# Nanobody mutations at the surface of a PARP catalytic domain-containing protein

The target was a PARP catalytic domain-containing protein from Otophysi: FIMWAEDDLGPPGVPSLESRSEPAEGKVYRMYHGTSRSAAESIMAHGFSQSADGMLGRGVYLSRDLNKASRYPLNLPENQRVVLRVKVNVGRVKKIDRQGHPLQRSWHDHGYDTAWCPPECGMVPSGLEEDCVWDPNRIQVIDVKPKIQDPYVKI

The starting nanobody, numbered sequentially: QVQLQESGGGLVQAGGSLRLSCAASGSISSSDSMGWYRQAPGKEREFVAGIVGGGLTAYADSVKGRFTISRDNAKNTVYLQMNSLKPEDTAVYYCAVRRRLSGFGPFKNPGSMDYWGQGTQVTVSS

Structure prediction before any mutation:
């Protein structure tokens, strides 16, 4: 079990979305990206790169759920993973809510900037939501989500 | 408003070391990002090193392993320890701050930064 610092309640910040909520067109939202430390350093310096591999096709895969993001990359031990907190300008969003959706891998070709897979729609094995953003320039790293290391932080 | 004041620049022989400091004042938070950039005569301003809230650091490839960025949140001060200096490190070094909620883009894009210091000259002689 990972304990996360409770620092999302500061002054007016980037809003988050509940996992079942469709993002509003053109709005900026807080999301998370789990990765290796070396990839995180490269992302901060140079920006994100599109994954060519994923259920929603090419793009940058993000999660609204901190705990989901913390499980990635799956091939690394937990102590070698970092979670980037990001803000993302979602642009035009396409909901992809089933396997075989006509735009599942072609939503960008049809003018969308972000594809969103709702939770519990049969696409993601975990049942959790997923967001795929085409243009890495829509994403800005805000910080690294720290893990709680002080046993006296509110438990 | 944020004001940034760099110090620690100067003349040093190749192979030597310098430590730059940048004191930030005004409305700044430990959640804001800070970075160092440099500009040599006739060249564009380029990213050197950055640090985000939570302490993760990033470096330009040309300085990785030689330069170290660090931050003292109690003093709102960022440092650049520069070791193994080379003549090509000669430039004006600028401190910059990016607000947690402003700007888009990676550190290598100087346009992502909101506030800039006045710069401090570093000259590395051969």
């Amino acid at each position: 079990f990972i304990m996360w610092a409770e620092d999302d309640l500061g002054p007016p910040g980037v809003p988050s979305l509940e996992s079942r909520s469709e993002p509003a067109e053109g709005k900026v939202y807080r999301m998370y990206h789990g990765t290796s430390r070396s990839a995180a350093e490269s992302i901060m310096a140079h920006g994100f790169s599109q994954s060519a591999d994923g259920m929603l096709g090419r793009g940058v895969y993000l999660s609204r759920d901190l705990n989901k993001a913390s499980r990635y990359p799956l091939n690394l031990p937990e102590n070698q993973r970092v979670v980037l907190r990001v803000k993302v300008n979602v642009g035009r969003v396409k909901k992809i809510d089933r396997q075989g959706h006509p735009l599942q891998r072609s939503w960008h070709d049809h003018g969308y900037d972000t594809a969103w897979c709702p939770p519990e729609c049969g696409m993601v094995p975990s049942g959790l939501e997923e967001d795929c953003v085409w243009d890495p320039n829509r994403i800005q790293v805000i910080d690294v989500k720290p893990k709680i290391q002080d046993p006296y932080v509110k438990i | 408003q944020v004001q940034l004041q760099e110090s620690g620049g100067g003349l040093v022989q190749a192979g030597g070391s310098l430590r730059l400091s940048c004191a930030a004042s005004g409305s700044i938070s430990s959640s804001d990002s800070m970075g160092w950039y440099r500009q040599a005569p006739g060249k564009e301003r380029e990213f050197v090193a950055g640090i985000v809230g939570g302490g993760l650091t990033a470096y330009a490839d040309s300085v990785k392993g030689r330069f170290t960025i660090s931050r003292d949140n109690a003093k709102n001060t960022v440092y650049l320890q520069m070791n193994s200096l080379k003549p090509e490190d000669t430039a004006v070094y600028y401190c910059a701050v990016r607000r947690r909620l402003s700007g888009f883009g990676p550190f290598k894009n100087p346009g992502s930064m909101d506030y800039w210091g006045q710069g401090t000259q570093v000259t590395v002689s051969s």

All structures and binding effects described here were predicted by computer, not measured.

## CDR2 and the middle of CDR3

The first mutant, Ala58Asn, had far lower predicted affinity than the starting design. Ala58, in CDR2, had rested against Met44 and Ala45 of a target helix, a spot that may be too tight or too nonpolar for an amide. The mutant could not be placed reliably, so its contacts were unknown.

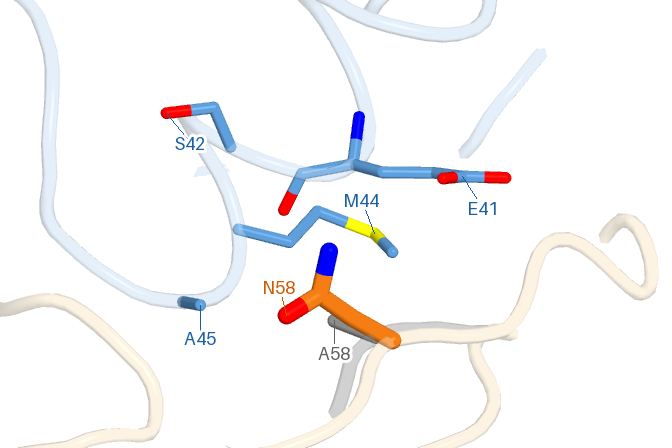
Ala58Asn, with the old side chain in gray, the new one in orange, and target Glu41, Ser42, Met44 and Ala45 in blue. Throughout, dashed lines are the polar contacts of just the one model drawn; the description keeps to bonds found in a majority of the models.

Gly54Asp/Gly103Gln was predicted to impair binding. In CDR2, Gly54 had grazed target Val144, while in CDR3 the Gly103 backbone had hydrogen-bonded to target Lys87. Neither replacement kept a lasting contact, the nanobody shifted, and its Leu101 also let go of Lys87. Either mutation could have been responsible.

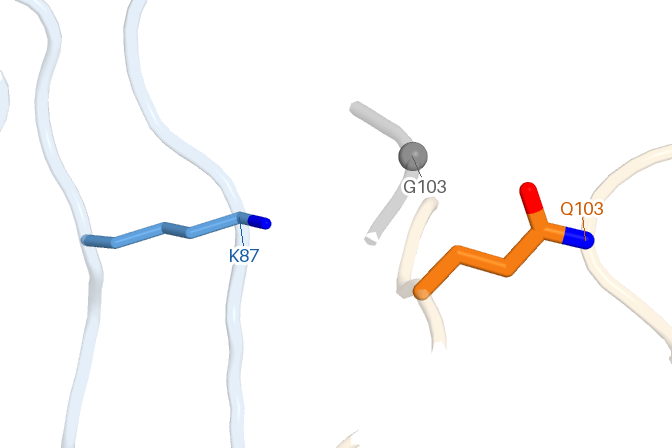
Gly103Gln, shown with target Lys87.

Phe104Trp raised predicted affinity, and this mutant became the current lead. The CDR3 phenylalanine had lain against target Val28, Lys87, Arg138 and Gln140; tryptophan exchanged Val28 for Ile139 and kept the rest. Its broader ring probably covered the nonpolar portions of these side chains better.

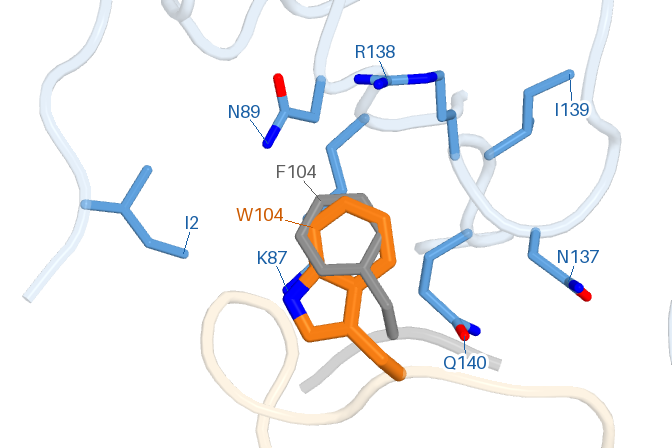
Phe104Trp among target residues including Lys87, Arg138, Ile139 and Gln140.

Adding Pro106Asn gave a poorer predicted binder than the current lead. Asparagine retained proline's contacts with target His46 and Gly47, reached Ala45 and hydrogen-bonded to the His46 backbone. These gains did not explain the result; perhaps proline's rigidity mattered more to CDR3.

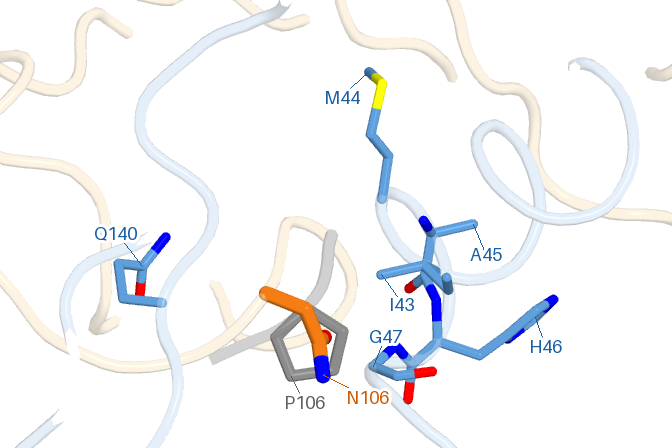
Pro106Asn beside target residues including Ala45, His46 and Gly47.

## CDR1 and the flanks of CDR2 and CDR3

Ser33Thr/Arg98Phe was predicted to destabilize the complex greatly. Position 33, in CDR1, only brushed target Ile142 before and after. In CDR3, Phe98 settled against target Gln140, which arginine had merely skimmed, and Trp104 traded target Ile139 for Val28 and Asn89. The loop may have been reseated unfavorably, though the mutations' effects could not be separated.

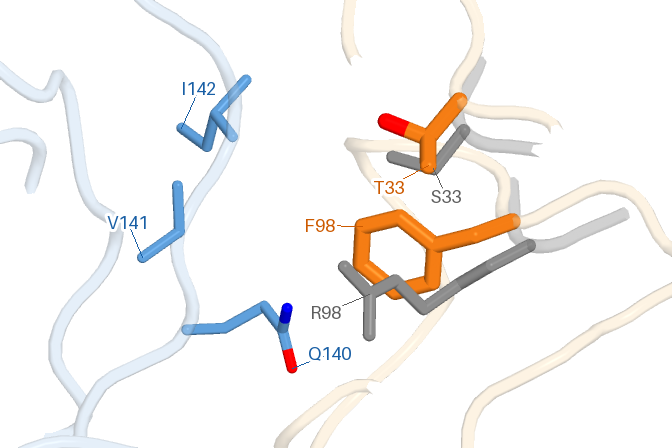
Ser33Thr/Arg98Phe with target Gln140, Val141 and Ile142.

With Gly50Asp, predicted affinity fell steeply. Gly50, in CDR2, had made no persistent contact with the target, and the mutant yielded no trustworthy binding arrangement. There may have been no room for a charged side chain there.

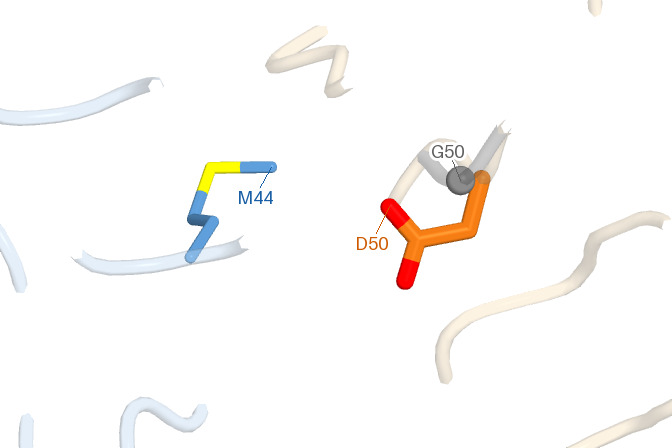
Gly50Asp overlaid on the earlier design's pose, with target Met44.

Thr57Ser/Gly111Ser was predicted to improve binding, and both mutations joined Trp104 in the current lead. Position 57, in CDR2, lightly touched target Glu41 and Met44 with either side chain, while position 111, in CDR3, never engaged the target consistently. The contacts offered no explanation, although an effect on loop shape was possible.

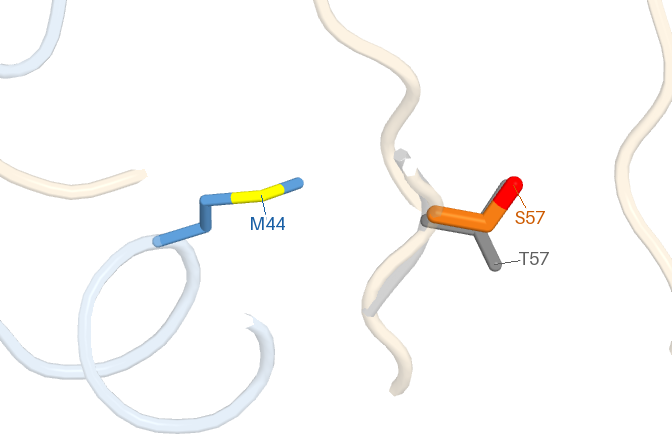
Thr57Ser, shown with target Met44.

## CDR3 beside the target's N-terminal loop

Leu101Ser left predicted affinity essentially unchanged and was not kept. Leucine had leaned on target Gly13 and hydrogen-bonded through its backbone to target Lys87, whereas serine only grazed Pro11 and Lys87. Leucine's contacts apparently contributed little overall.

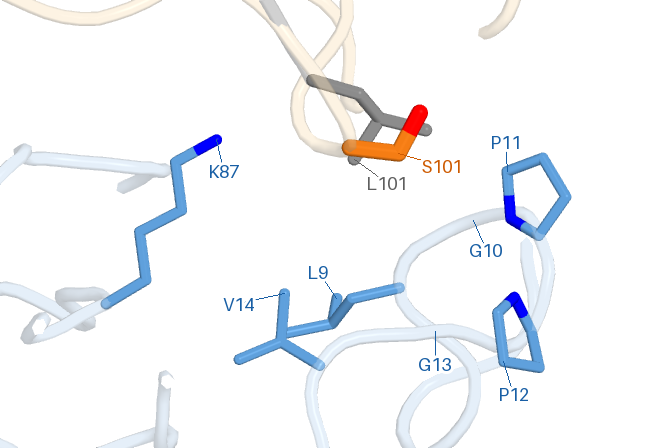
Leu101Ser with target Leu9 through Val14, and Lys87.

Arg100Phe was predicted to stabilize the complex and was carried into the current lead. Arginine had contacted target Ile142; phenylalanine kept that contact, reached target Leu9 and added a backbone hydrogen bond to target Lys87. An aromatic ring plausibly suited the aliphatic leucine and isoleucine better than a charged group did. In the starting design, Arg100 had also sat near target Arg30 and Arg85, so relief of charge repulsion may have helped.

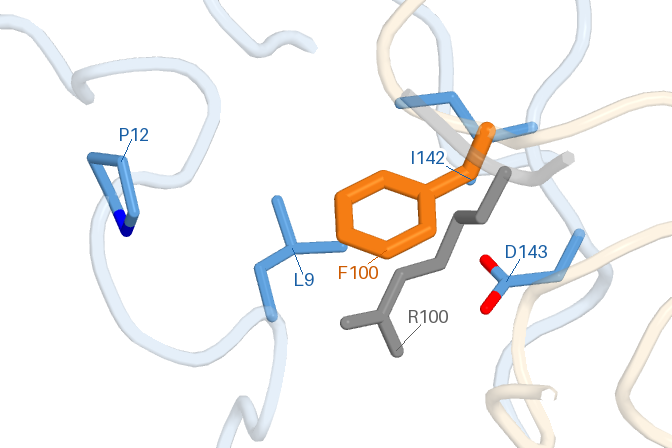
Arg100Phe among target Leu9, Pro12, Ile142 and Asp143.

## Along the target strand at Gln140 to Ile142

Ser33Arg produced a much poorer predicted binder. The faint CDR1 contact with target Ile142 disappeared, nanobody Leu56 parted from target Glu41, and the backbones of nanobody Phe100 and Gly103 no longer bonded to target Lys87. Such scattered losses suggested that the long, charged side chain disturbed the neighboring loops.

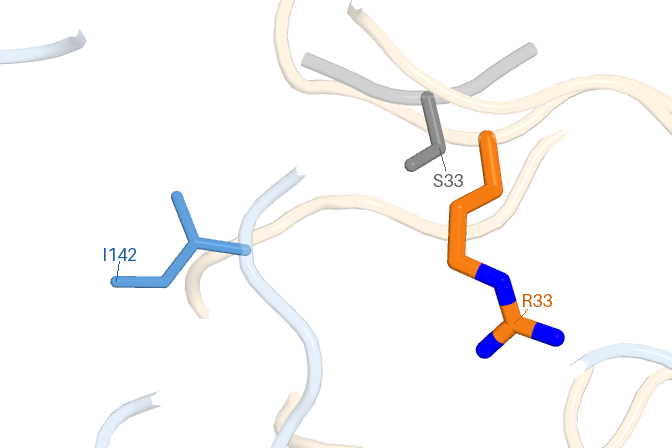
Ser33Arg, shown with target Ile142.

Predicted affinity was far lower with Arg98Ser. Arginine had only skimmed target Gln140 and Val141, and serine lost even that. So small a contact change did not account for the drop; Arg98 may instead have supported the shape of CDR3.

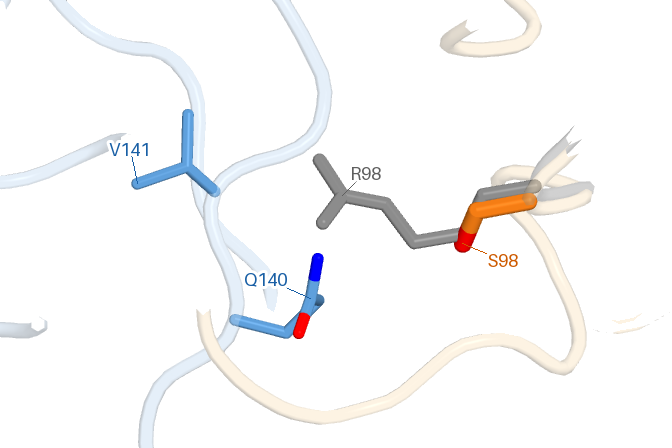
Arg98Ser with target Gln140 and Val141.

## The aromatic residues at 104 and 107

The reversion Trp104Phe was predicted to impair binding severely. In the current lead, tryptophan lay against target Lys87, Asn89, Arg138 and Gln140 and hydrogen-bonded to the backbone of target Asn137. Phenylalanine contacted Lys87, Asn137, Ile139 and Gln140 but, lacking the indole NH, made no such bond. Both ring size and the hydrogen-bond donor probably counted.

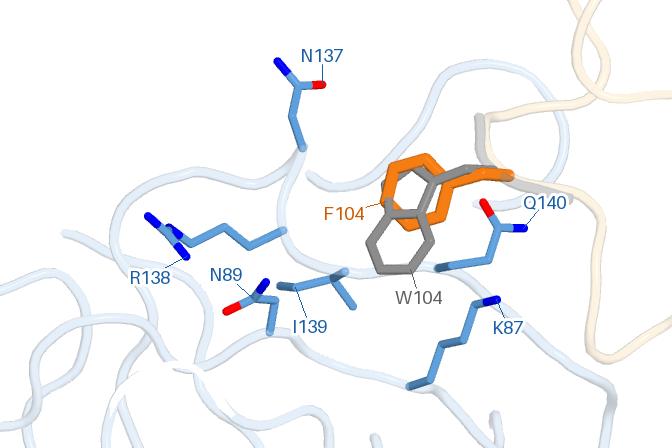
Trp104Phe with target Lys87, Asn89 and Asn137 through Gln140.

Trp104Leu also lowered predicted affinity sharply. Leucine retained only a glancing contact with target Gln140. Backbone hydrogen bonds from nanobody Phe100 and Gly103 to target Lys87 vanished, and nanobody Ser102 replaced Gly105 in bonding to Gln140. The large, flat indole therefore seemed to position the surrounding loop as well.

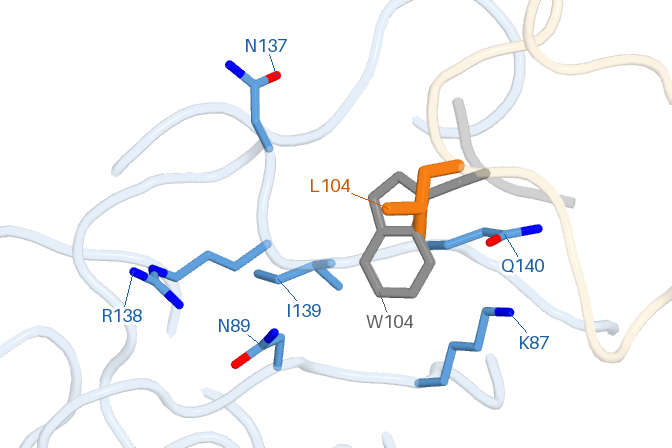
Trp104Leu with target Lys87, Asn89 and Asn137 through Gln140.

Phe107Met was predicted to destabilize the complex. Like phenylalanine, methionine rested on target Met44 and bonded to it backbone to backbone, and it added a similar bond to target Ala45. The contacts alone gave no reason for the decline, but a rigid ring may have fitted Met44 better than a flexible chain.

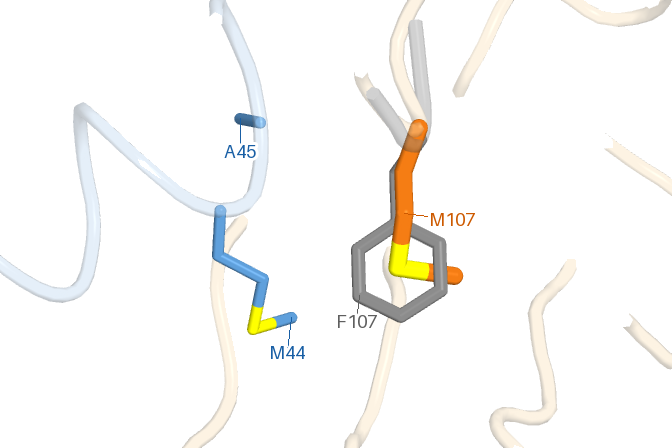
Phe107Met beside target Met44 and Ala45.

## CDR1 and the CDR2 turn near target Asp143 and Val144

Predicted affinity fell with Gly53Met, although the main-chain hydrogen bond between this CDR2 position and target Val144 survived. With the contact unchanged, the cost may have been strain, since glycine adopts backbone angles that are unfavorable for other residues.

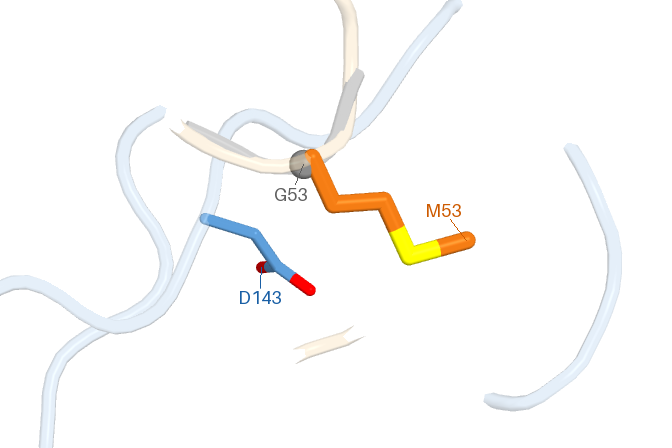
Gly53Met, shown with target Asp143.

Ser31Asn/Gly55Gln was a far poorer predicted binder than the current lead. Ser31, in CDR1, had hydrogen-bonded to target Arg85 and Asp143, whereas asparagine merely brushed target Pro11. Position 55 still grazed target Val144, but nanobody Gly53 lost its backbone bond to that residue. These lost bonds were a likely cause, though neither mutation could be singled out.

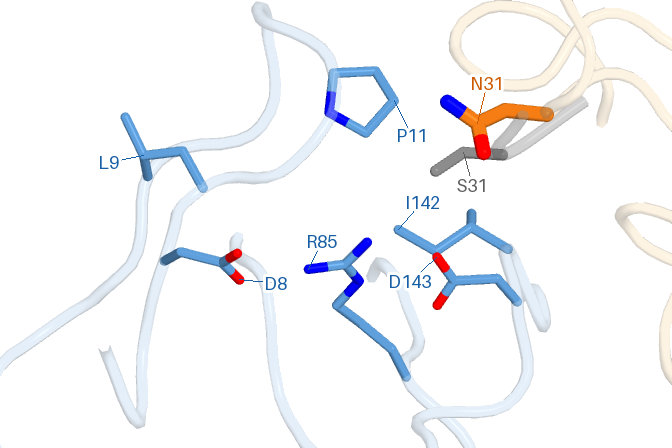
Ser31Asn with target residues including Pro11, Arg85 and Asp143.

Gly55Ala was predicted to impair binding greatly. Only a marginal contact with target Val144 was lost, while nanobody Phe107 gained a backbone bond to target Ala45. The contacts left the result unexplained, but so large an effect from a methyl group suggested that the CDR2 turn needed glycine here.

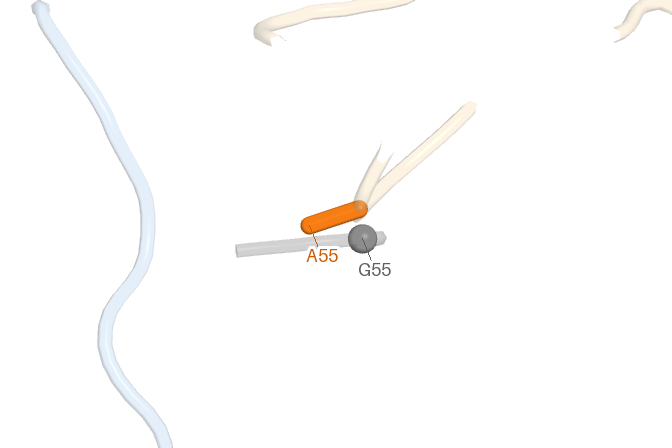
Gly55Ala, with no target residue near enough to be drawn.

## The whole interface

The best design carried Thr57Ser/Arg100Phe/Phe104Trp/Gly111Ser. Its interface was modelled with confidence, and its predicted affinity was far higher than that of the starting nanobody.

Its sequence: QVQLQESGGGLVQAGGSLRLSCAASGSISSSDSMGWYRQAPGKEREFVAGIVGGGLSAYADSVKGRFTISRDNAKNTVYLQMNSLKPEDTAVYYCAVRRFLSGWGPFKNPSSMDYWGQGTQVTVSS

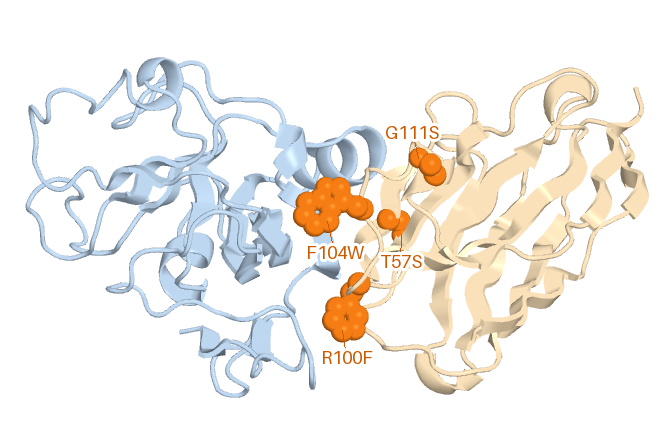
The final complex, with the target in pale blue, the nanobody in pale orange and the side chains that differ from the start as orange spheres.

The predictions favored aromatic side chains in CDR3: tryptophan at 104 against target Lys87 and Asn137 to Gln140, phenylalanine at 100 against target Leu9 and Ile142, and phenylalanine at 107 on target Met44. The nanobody's nonpolar Val52, Leu56 and Ala58 also gathered around Met44, though only position 58 was varied. Backbone hydrogen bonds tied the loops to target Met44, Ala45, Lys87, Gln140 and Val144, and nanobody Ser31 supplied a small polar partner for target Arg85 and Asp143.

The predictions also favored keeping nanobody residues that probably shaped the loops: glycine at 50, 53 and 55, Arg98 and Pro106. They disfavored arginine at 33, asparagine at 58 and smaller side chains at 104, while position 101 tolerated serine. Extra hydrogen bonds were not enough to raise predicted affinity when they came at the expense of the rings at 106 or 107.